Antibody Fv design against a Fictibacillus WYL domain-containing protein

The target is a WYL domain-containing protein from Fictibacillus, and the sequence used here may be a single domain of it. The site lies mostly on beta strands, with neighbouring loops and a little of one helix, and it presents both hydrophobic side chains and a cluster of arginines.

Target sequence: MNSLLARYVSEQNPFMIIYQSGGGQFTQRMVYPISFDKETLTAFCCLRRQIRTFKVSNILSVAKNTA

Starting antibody Fv, heavy and light variable domains: VH: QVQLVESGGGVVRPGRSLRLSCAASGFTFSDYYMNWVRQAPGKGLEWVAYIFGESNTKYYRDSVKGRFTISRDDSKNTLYLQMNSLRTEDTAVYYCARLLMLQIEPGGYLLLMDVWGLGTTVTVSS VL: DIVMTQSPLSLSVTPGEPASISCRSSQSLTDDKGKSNADWYLQKPGHSPQLLIYLTSKRFSGVPDRFSGSGSGTEYTLKISRVEAEDVGVYYCMQQVLLLPTFGQGTKLEIK

Co-folded model of the target and the binder:
């Protein structure tokens, strides 16, 4: 997970995540990366139309957007 | 007092290069993201590029991607824009602007251009 | 890119009268919870731009309460309840979706 996130952030292109929120719900999110450390992804979230912080431990999957 | 001062503008021929600088004072420069916005003569505002940290993520408008490089040196409190392969349509006043990352809810933020410099003029003509 | 289209491009207002500036986006700026994110900037003559409104309707620090913003979806409005001489300049709407911000063309406000 961490090496894949680090690569996707360095590419500076949008990618997809499946994210589990604090309420336990799973959502698919297209994100435009800003920064990544081993615990937190900071990115623009297309679903929320704002910059969001994501806990890496709550990211279930990562993929390039393939329509 | 918070201040941004741009320099490095001038008159150049198409295909040449210029490097713009933006000197920051009155705030902790490393705490803020930065960007460039330009304004062609008699025209509106046009965003150019974001930088989200020293040597970190950068975003560019499509028309400058591959030609312009945004960078920063936090030890010198300075933002840069390296402009290569200049075209006549790059003629503009170039503003640097500070990005305030404003928290609007838990885990949610907006970027506000809260402080702007006075601009430096770039003219690209044959 | 999301295109922001302003109307009118120019208006002339008698001091003390209201003014209204419209901005239409080529895509919705509204999120899945109904929150809309458009910003407004003013560039006074001879000055660099300054932020007026963010998040569609929130006034930035120091902005007088005669300025108000509203809108949702693809339509956004800036209103000035009573225009004053210091309000002259060019007004720009802006969106910052996808970390690729775009401005409207600008609306020049003049005093009659």
């Amino acid at each position: 997970m961490n090496s894949l996130l680090a690569r996707y952030v360095s590419e500076q292109n949008p990618f997809m995540i499946i994210y589990q929120s604090g309420g336990g719900q799973f959502t698919q999110r297209m994100v435009y990366p800003i920064s990544f450390d081993k615990e937190t992804l900071t990115a623009f979230c297309c679903l929320r139309r704002q910059i969001r912080t994501f806990k890496v431990s709550n990211i279930l999957s990562v993929a390039k957007n393939t329509a | 007092q918070v201040q941004l001062v741009e320099s490095g503008g001038g008159v150049v021929r198409p295909g040449r290069s210029l490097r713009l600088s933006c000197a920051a004072s009155g705030f902790t420069f490393s705490d803020y993201y930065m960007n460039w916005v330009r304004q062609a003569p008699g025209k509106g505002l046009e965003w150019v590029a974001y930088i989200f940290g020293e040597s970190n993520t950068k975003y560019y408008r499509d028309s400058v991607k591959g030609r312009f490089t945004i960078s920063r040196d936090d030890s010198k409190n300075t933002l840069y824009l390296q402009m290569n392969s200049l075209r006549t349509e790059d003629t503009a006043v170039y503003y640097c602007a500070r990005l305030l990352m404003l928290q609007i809810e838990p885990g949610g933020y907006l970027l506000l251009m809260d402080v702007w410099g006075l601009g430096t003029t770039v003219t690209v003509s044959s | 890119d999301i295109v922001m289209t302003q109307s009118p491009l120019s208006l002339s207002v008698t001091p003390g009268e209201p003014a209204s500036i419209s901005c239409r986006s080529s895509q919705s700026l509204t999120d899945d919870k109904g929150k809309s994110n458009a910003d407004w900037y003013l560039q006074k003559p001879g000055h660099s731009p300054q932020l007026l409104i963010y998040l569609t309707s929130k006034r930035f620090s120091g902005v007088p309460d005669r300025f108000s913003g509203s809108g949702s979806g693809t339509e956004y409005t800036l209103k000035i309840s009573r225009v004053e001489a210091e309000d002259v300049g060019v007004y720009y709407c802006m969106q910052q979706v996808l970390l690729l911000p775009t401005f409207g063309q600008g609306t020049k406000l003049e005093i009659k």

Binder residues carry the prefix H: for the heavy chain or L: for the light chain, and residues without a prefix belong to the target. Numbering runs sequentially along each chain and follows no antibody scheme. All structures and effects on binding described here come from computation, and none has been measured.

In the starting model, CDR-H2 lies against Q12 and the strand running from Y32 to I34. CDR-H3 follows the stretch from I51 to T53, CDR-L1 faces L47, R48 and R49, and CDR-L3 rests on Y32 and F44. Each variant is made from the running best and compared with it, beginning with this design.

The first variant is H:K58→R in CDR-H2, where the lysine hydrogen bonds to Q12 through its backbone. The mutation is predicted to be neutral and is not kept. Arginine makes the same bond, as expected for a contact that does not involve the side chain.

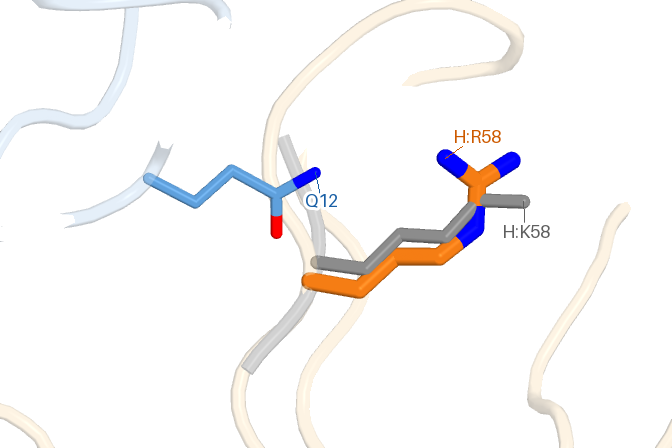
H:K58→R beside Q12, with the old side chain in gray, the new one in orange and the target residue in blue. Here and below, any dashes link polar atoms that lie close in one sampled model; some don't hold up in repeat predictions, and the text doesn't count them.

L:Q96→M replaces a CDR-L3 glutamine that only grazes F44. This variant ranks higher and becomes the running best. Methionine also makes little contact with F44, but the heavy chain's contacts change: H:Y33 meets I51, and H:S55 rests on S35 and bonds to the backbone of I34. Meanwhile H:G107 loses its hydrogen bonds to R52 and T53, and H:Y109 its packing against I51. A nonpolar side chain may suit the surroundings of F44 better, though the direct contact does not explain the gain.

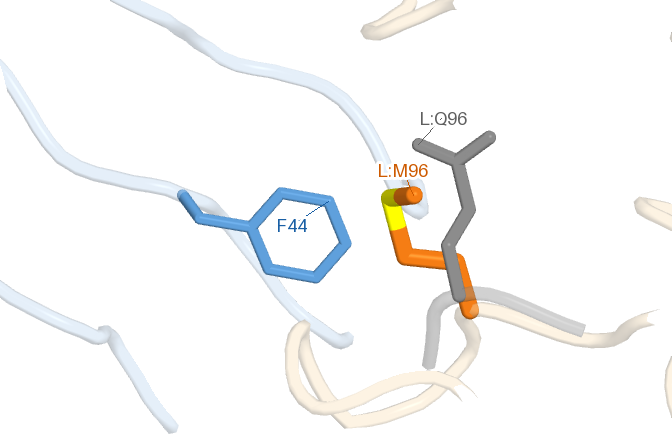
L:Q96→M near F44, with the earlier binder superimposed on the new pose.

H:K58→R is next made with L:M96 in place, the lysine's backbone still bonded to Q12. It ranks about level with the running best, so lysine stays. The backbone bond persists, and the neighbouring H:T57 loses its contact with Q12 at no evident cost.

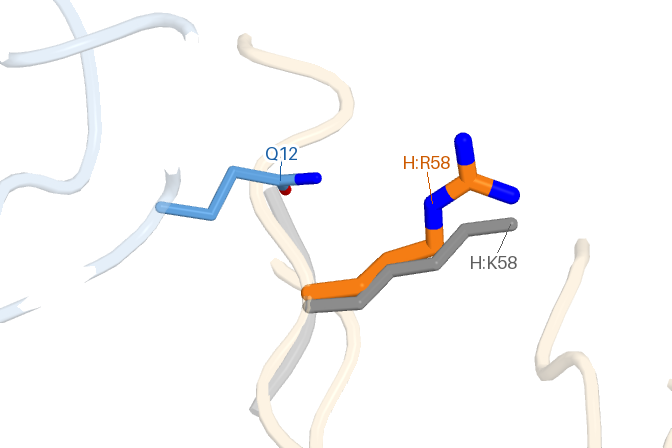
H:K58→R and Q12 in the design carrying L:M96.

In CDR-H3, H:L111→F puts an aromatic ring in place of a leucine that sits against I51. The change is predicted to be deleterious. Phenylalanine still touches I51, but contacts shift elsewhere: H:T57 gains interactions with P33 and I34, while H:S55 leaves I34 and S35 and L:N37 leaves R49. The larger ring may nudge the binder out of a fit that leucine allows.

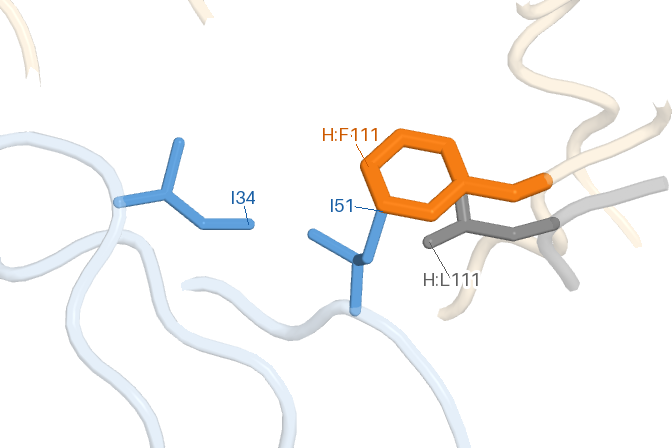
H:L111→F with I34 and I51.

L:L99→K alters the CDR-L3 leucine that lies against the rings of Y32 and F44. The variant ranks far lower, and the binder can no longer be placed on the target with confidence. The likely reason is that lysine brings a charge onto a hydrophobic patch, where it would have to shed water without a compensating partner.

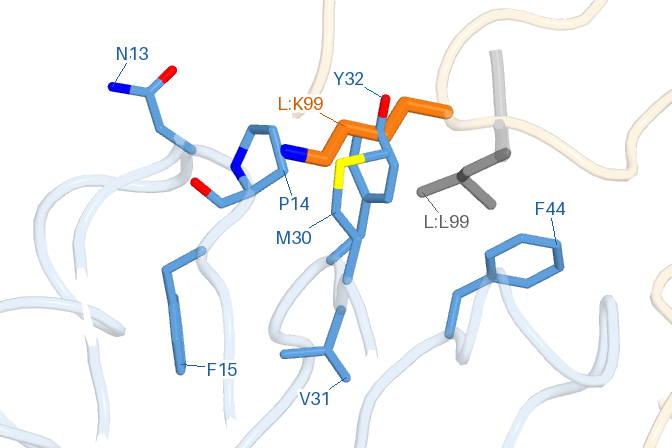
L:L99→K laid onto the earlier design's pose, among target residues including M30, Y32 and F44.

L:T30→W enlarges a CDR-L1 residue that only brushes R49. It is predicted to be harmful. The tryptophan's backbone bonds to R49 and L:D32 gains a backbone bond with L47, but L:L29 loses its own bond to R49. The indole finds no packing on the target, so its bulk may simply rearrange the loop for no return.

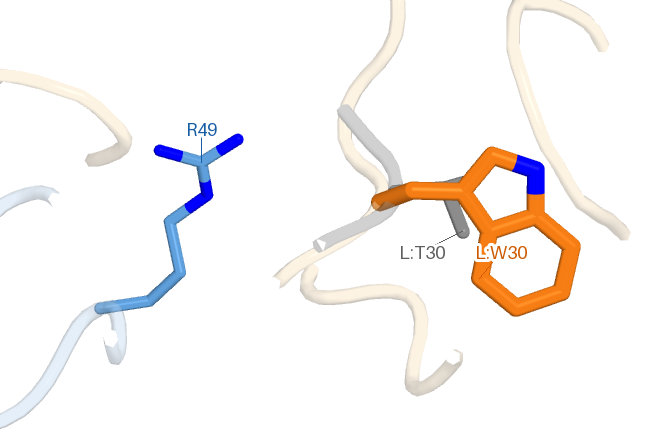
L:T30→W next to R49.

H:T57→W changes a CDR-H2 threonine that touches Q12 and I34 and hydrogen bonds to the I34 backbone. The result ranks lower than the running best. Tryptophan spreads across V9, Q12, P33, I34 and S35 and bonds to the backbone of V9. However, the threonine's bond to I34 goes, as do the contacts of H:S55 with I34 and S35 and of H:Y59 with Q12. Wider coverage apparently does not make up for the close polar fit along this strand.

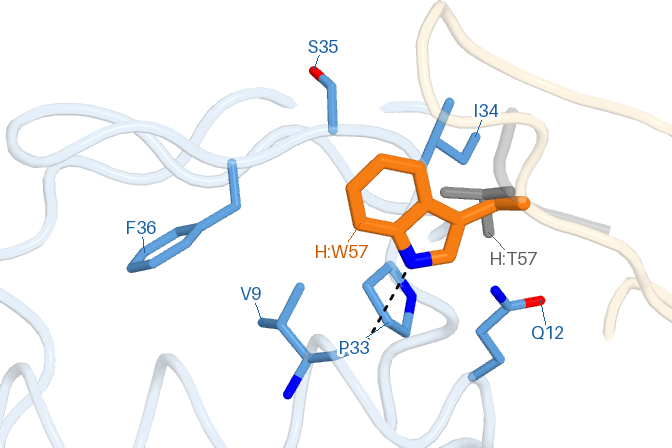
H:T57→W with V9, Q12 and the stretch from P33 to F36.

H:G107→E adds an acidic side chain to a CDR-H3 glycine in marginal contact with I51, R52 and T53. This mutation is predicted to be deleterious. The glutamate forms a salt bridge with R52 and a backbone bond with T53, while L:L29 loses its bond to R49. The new contacts look favorable and do not account for the result. Possibly the loop depends on backbone angles that glycine adopts more easily.

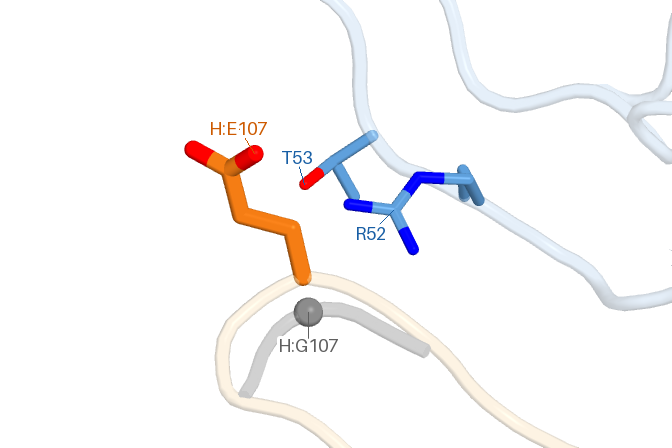
H:G107→E alongside R52 and T53.

Nearby, H:E105→A trims a glutamate that hydrogen bonds to Q50 and forms a salt bridge with R52. The alanine variant ranks lower. It has no stable contact with the target at this position, and L:L29 and L:D31 lose contacts with R49, although L:D39 gains a salt bridge to it. The glutamate probably earns its place by reaching this basic part of the site with an opposite charge.

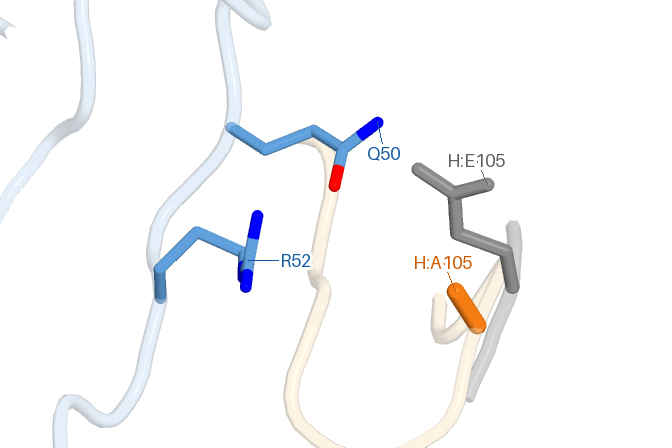
H:E105→A with Q50 and R52.

L:V97→E places an acid where a CDR-L3 valine leans on R49. The substitution is predicted to be harmful. Glutamate keeps that packing and adds a salt bridge to R49, and CDR-H3 regains backbone bonds to R52 and T53. Against this, L:L29 loses its bond to R49, H:Y59 leaves Q12, and H:Y33 moves from I51 to I34. The cost of partly burying a carboxylate may outweigh what the ion pair provides.

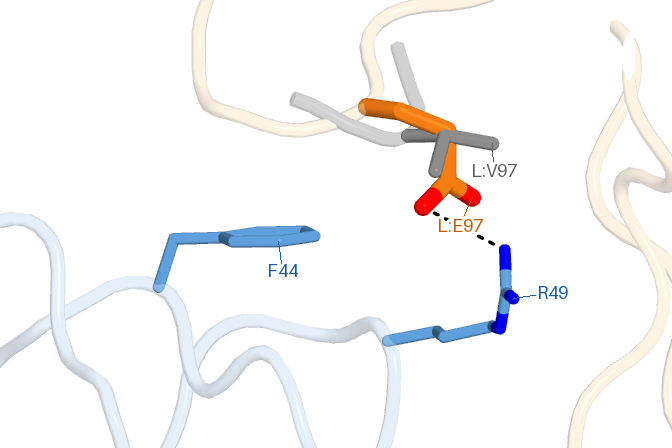
L:V97→E with F44 and R49, the earlier binder superimposed on the new pose.

L:L100→V shortens a CDR-L3 leucine that is just within reach of Y32. It is predicted to be harmless but brings no gain, and leucine is retained. Valine makes no consistent target contact, which suggests that this position contributes little in this pose. H:S55 also loses its contacts with I34 and S35, so these appear dispensable and are unlikely by themselves to explain the earlier declines.

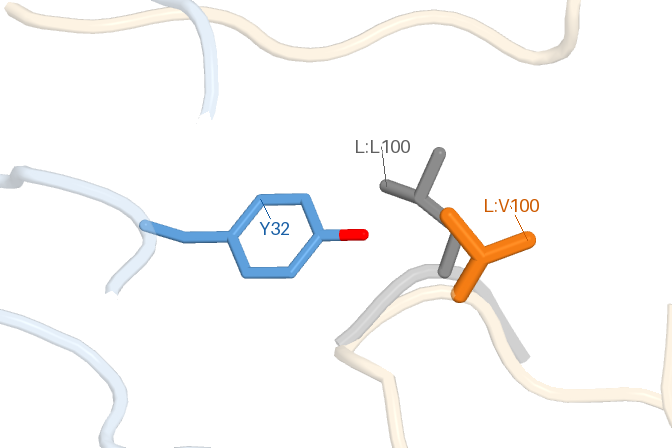
L:L100→V near Y32.

H:Y59→V replaces a CDR-H2 tyrosine that lies against Q12 and Y32 and hydrogen bonds to the backbone of P33. The mutation is predicted to be strongly deleterious, and no reliable model of the complex results. Valine is probably too short to cover the same surface, and its side chain cannot form a hydrogen bond.

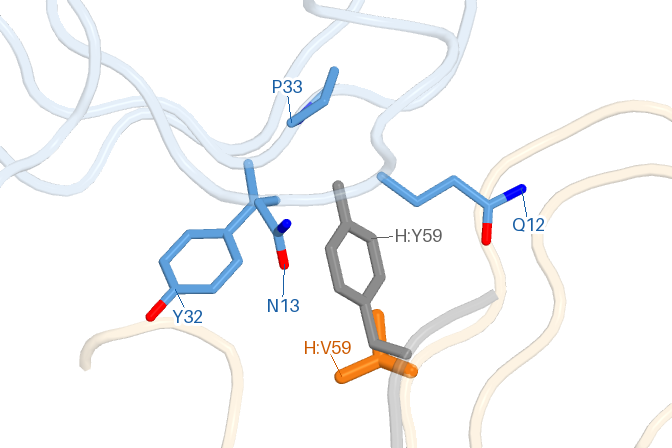
H:Y59→V with Q12, N13, Y32 and P33.

H:Y59→L puts a longer aliphatic side chain at the same position, in place of the tyrosine that meets Q12, Y32 and P33. This variant also ranks far lower, with its placement on the target uncertain. Hydrophobic bulk alone seems unable to stand in for a flat ring with a polar tip.

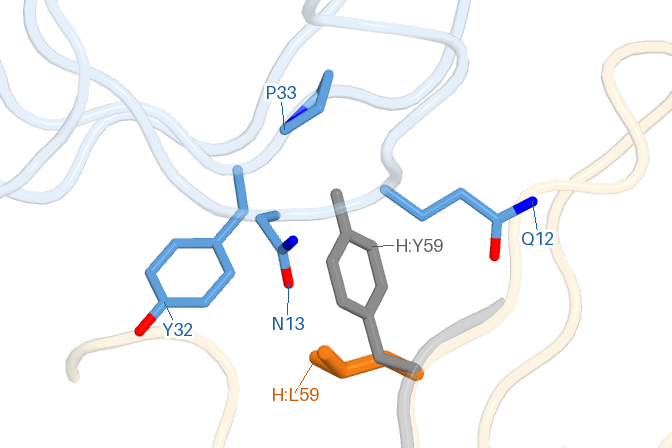
H:Y59→L with Q12, N13, Y32 and P33.

H:Y59→R exchanges that tyrosine, with its packing and its bond to P33, for a long, charged hydrogen bond donor. It is predicted to be very harmful. Arginine bonds to the backbone of Q12 but makes neither the contact with Y32 nor the bond to P33, and other heavy chain contacts shift. A donor apparently counts for little here without the ring's shape and placement.

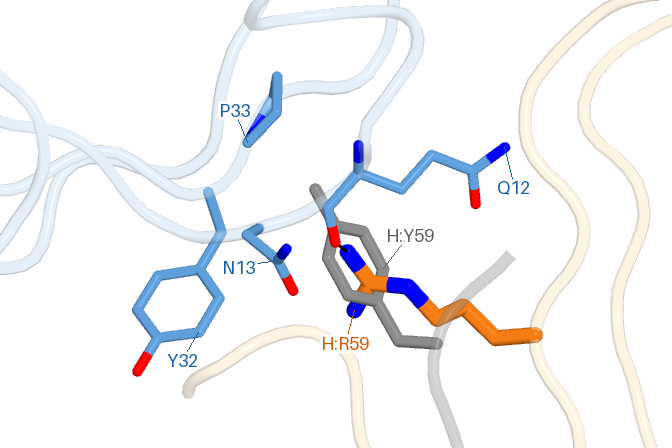
H:Y59→R with Q12, N13, Y32 and P33.

Also in CDR-H2, H:F52→P substitutes proline for a phenylalanine that rests on I34. The variant ranks far below the running best and yields no dependable bound structure. Proline removes the aromatic surface, restricts the backbone and lacks an amide hydrogen. Either lost packing or a distorted loop could be responsible, and this mutation cannot separate the two.

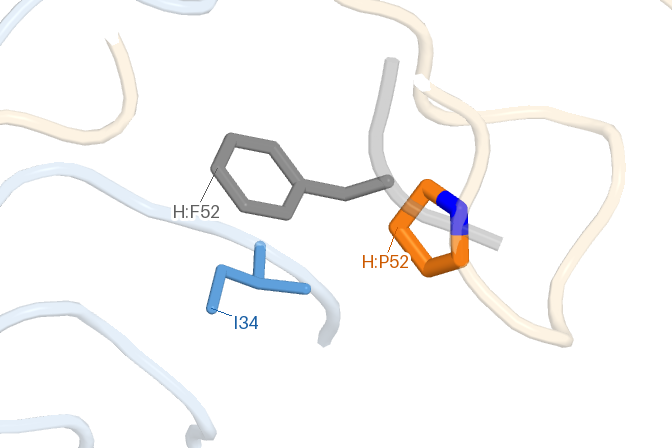
H:F52→P beside I34.

H:Y59→F removes only the hydroxyl from the tyrosine that touches Q12 and Y32 and bonds to P33. It ranks lower, though by less than the other replacements at this position. Phenylalanine lies against Y32 and P33 but makes no hydrogen bond. Taken together, the substitutions suggest that the aromatic ring does much of the work and that the hydroxyl adds to it by bonding to the P33 backbone.

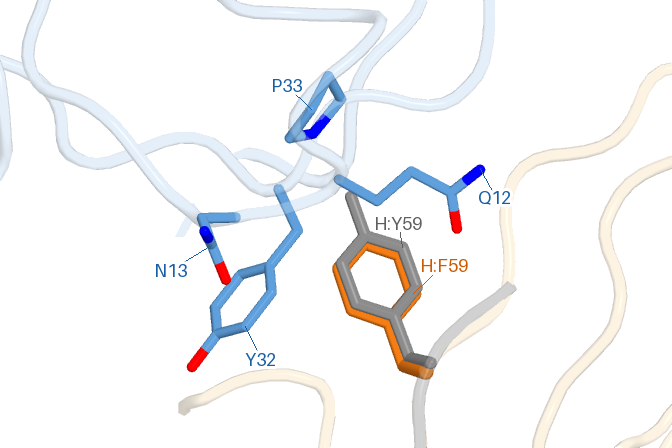
H:Y59→F with Q12, N13, Y32 and P33.

H:M101→Q swaps a CDR-H3 methionine in contact with I51 for a polar residue of similar length. The mutation is predicted to be beneficial and joins L:M96 in the running best. Glutamine itself hardly reaches I51. Elsewhere, H:Y33 and H:N56 close in on I34 and H:T57 gains a bond to the P33 backbone, while H:S55 gives up its contacts with I34 and S35. The benefit may therefore be indirect, arising from a better seating of the heavy chain around I34.

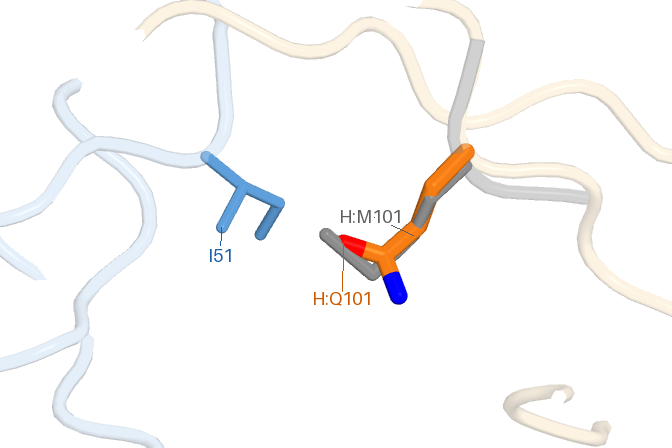
H:M101→Q near I51.

H:K58→R is now made alongside H:Q101 and L:M96, where the lysine again bonds to Q12 through its backbone. Its predicted effect is neutral, and the running best is unchanged. Arginine preserves the bond, so the two basic residues appear interchangeable in every background tried.

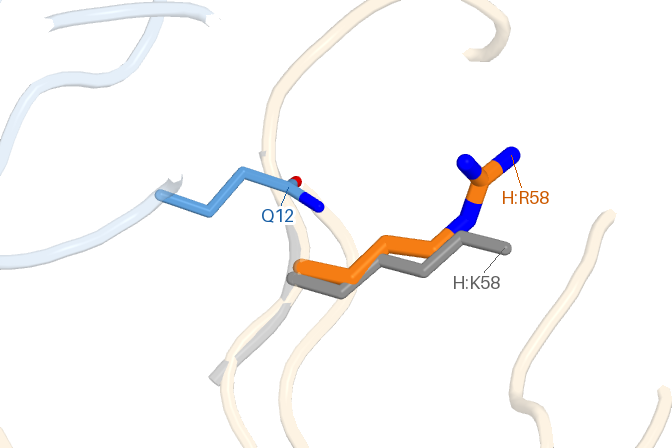
H:K58→R and Q12 in the design carrying H:Q101 and L:M96.

The best design overall carries L:Q96→M and H:M101→Q. It ranks far higher than the starting Fv, and its interface is predicted with confidence.

Final sequence: VH: QVQLVESGGGVVRPGRSLRLSCAASGFTFSDYYMNWVRQAPGKGLEWVAYIFGESNTKYYRDSVKGRFTISRDDSKNTLYLQMNSLRTEDTAVYYCARLLQLQIEPGGYLLLMDVWGLGTTVTVSS VL: DIVMTQSPLSLSVTPGEPASISCRSSQSLTDDKGKSNADWYLQKPGHSPQLLIYLTSKRFSGVPDRFSGSGSGTEYTLKISRVEAEDVGVYYCMQMVLLLPTFGQGTKLEIK

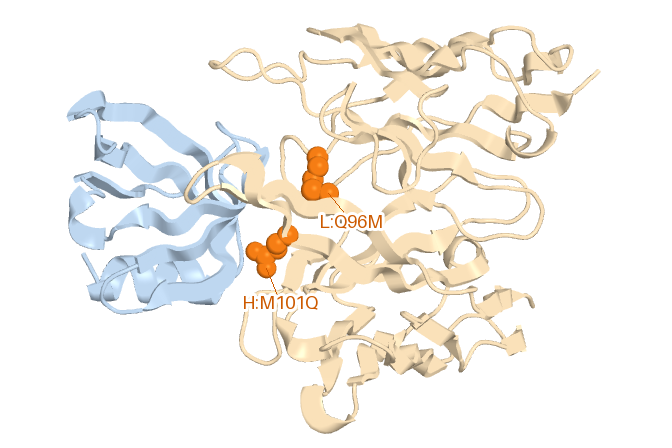
The whole final complex, with the target in pale blue, the binder in pale orange and the side chains that differ from the start as orange spheres.

Against this target, the predictions favor a binder that covers the hydrophobic surface of Y32, I34 and F44 while hydrogen bonding to the backbone of P33 and I34. The clearest preferences are for tyrosine at H:59, with both its ring and its hydroxyl, for nonpolar leucine over lysine at L:99, and for phenylalanine at H:52, although only proline is compared there. A small polar residue suits H:57, and leucine fits against I51 at H:111 better than a larger ring does. On the basic side of the site, the models favor glutamate at H:105 to meet Q50 and R52, with glycine at H:107 and valine at L:97.

Methionine at L:96 and glutamine at H:101 are favored despite touching the target only lightly, probably because of how they seat the surrounding loops. H:58 and L:100 tolerate the conservative changes tried. The predictions argue against charge on the aromatic patch, proline at H:52, tryptophan at H:57 or L:30, and extra acids at H:107 or L:97, which rank lower even though they form salt bridges with the target's arginines.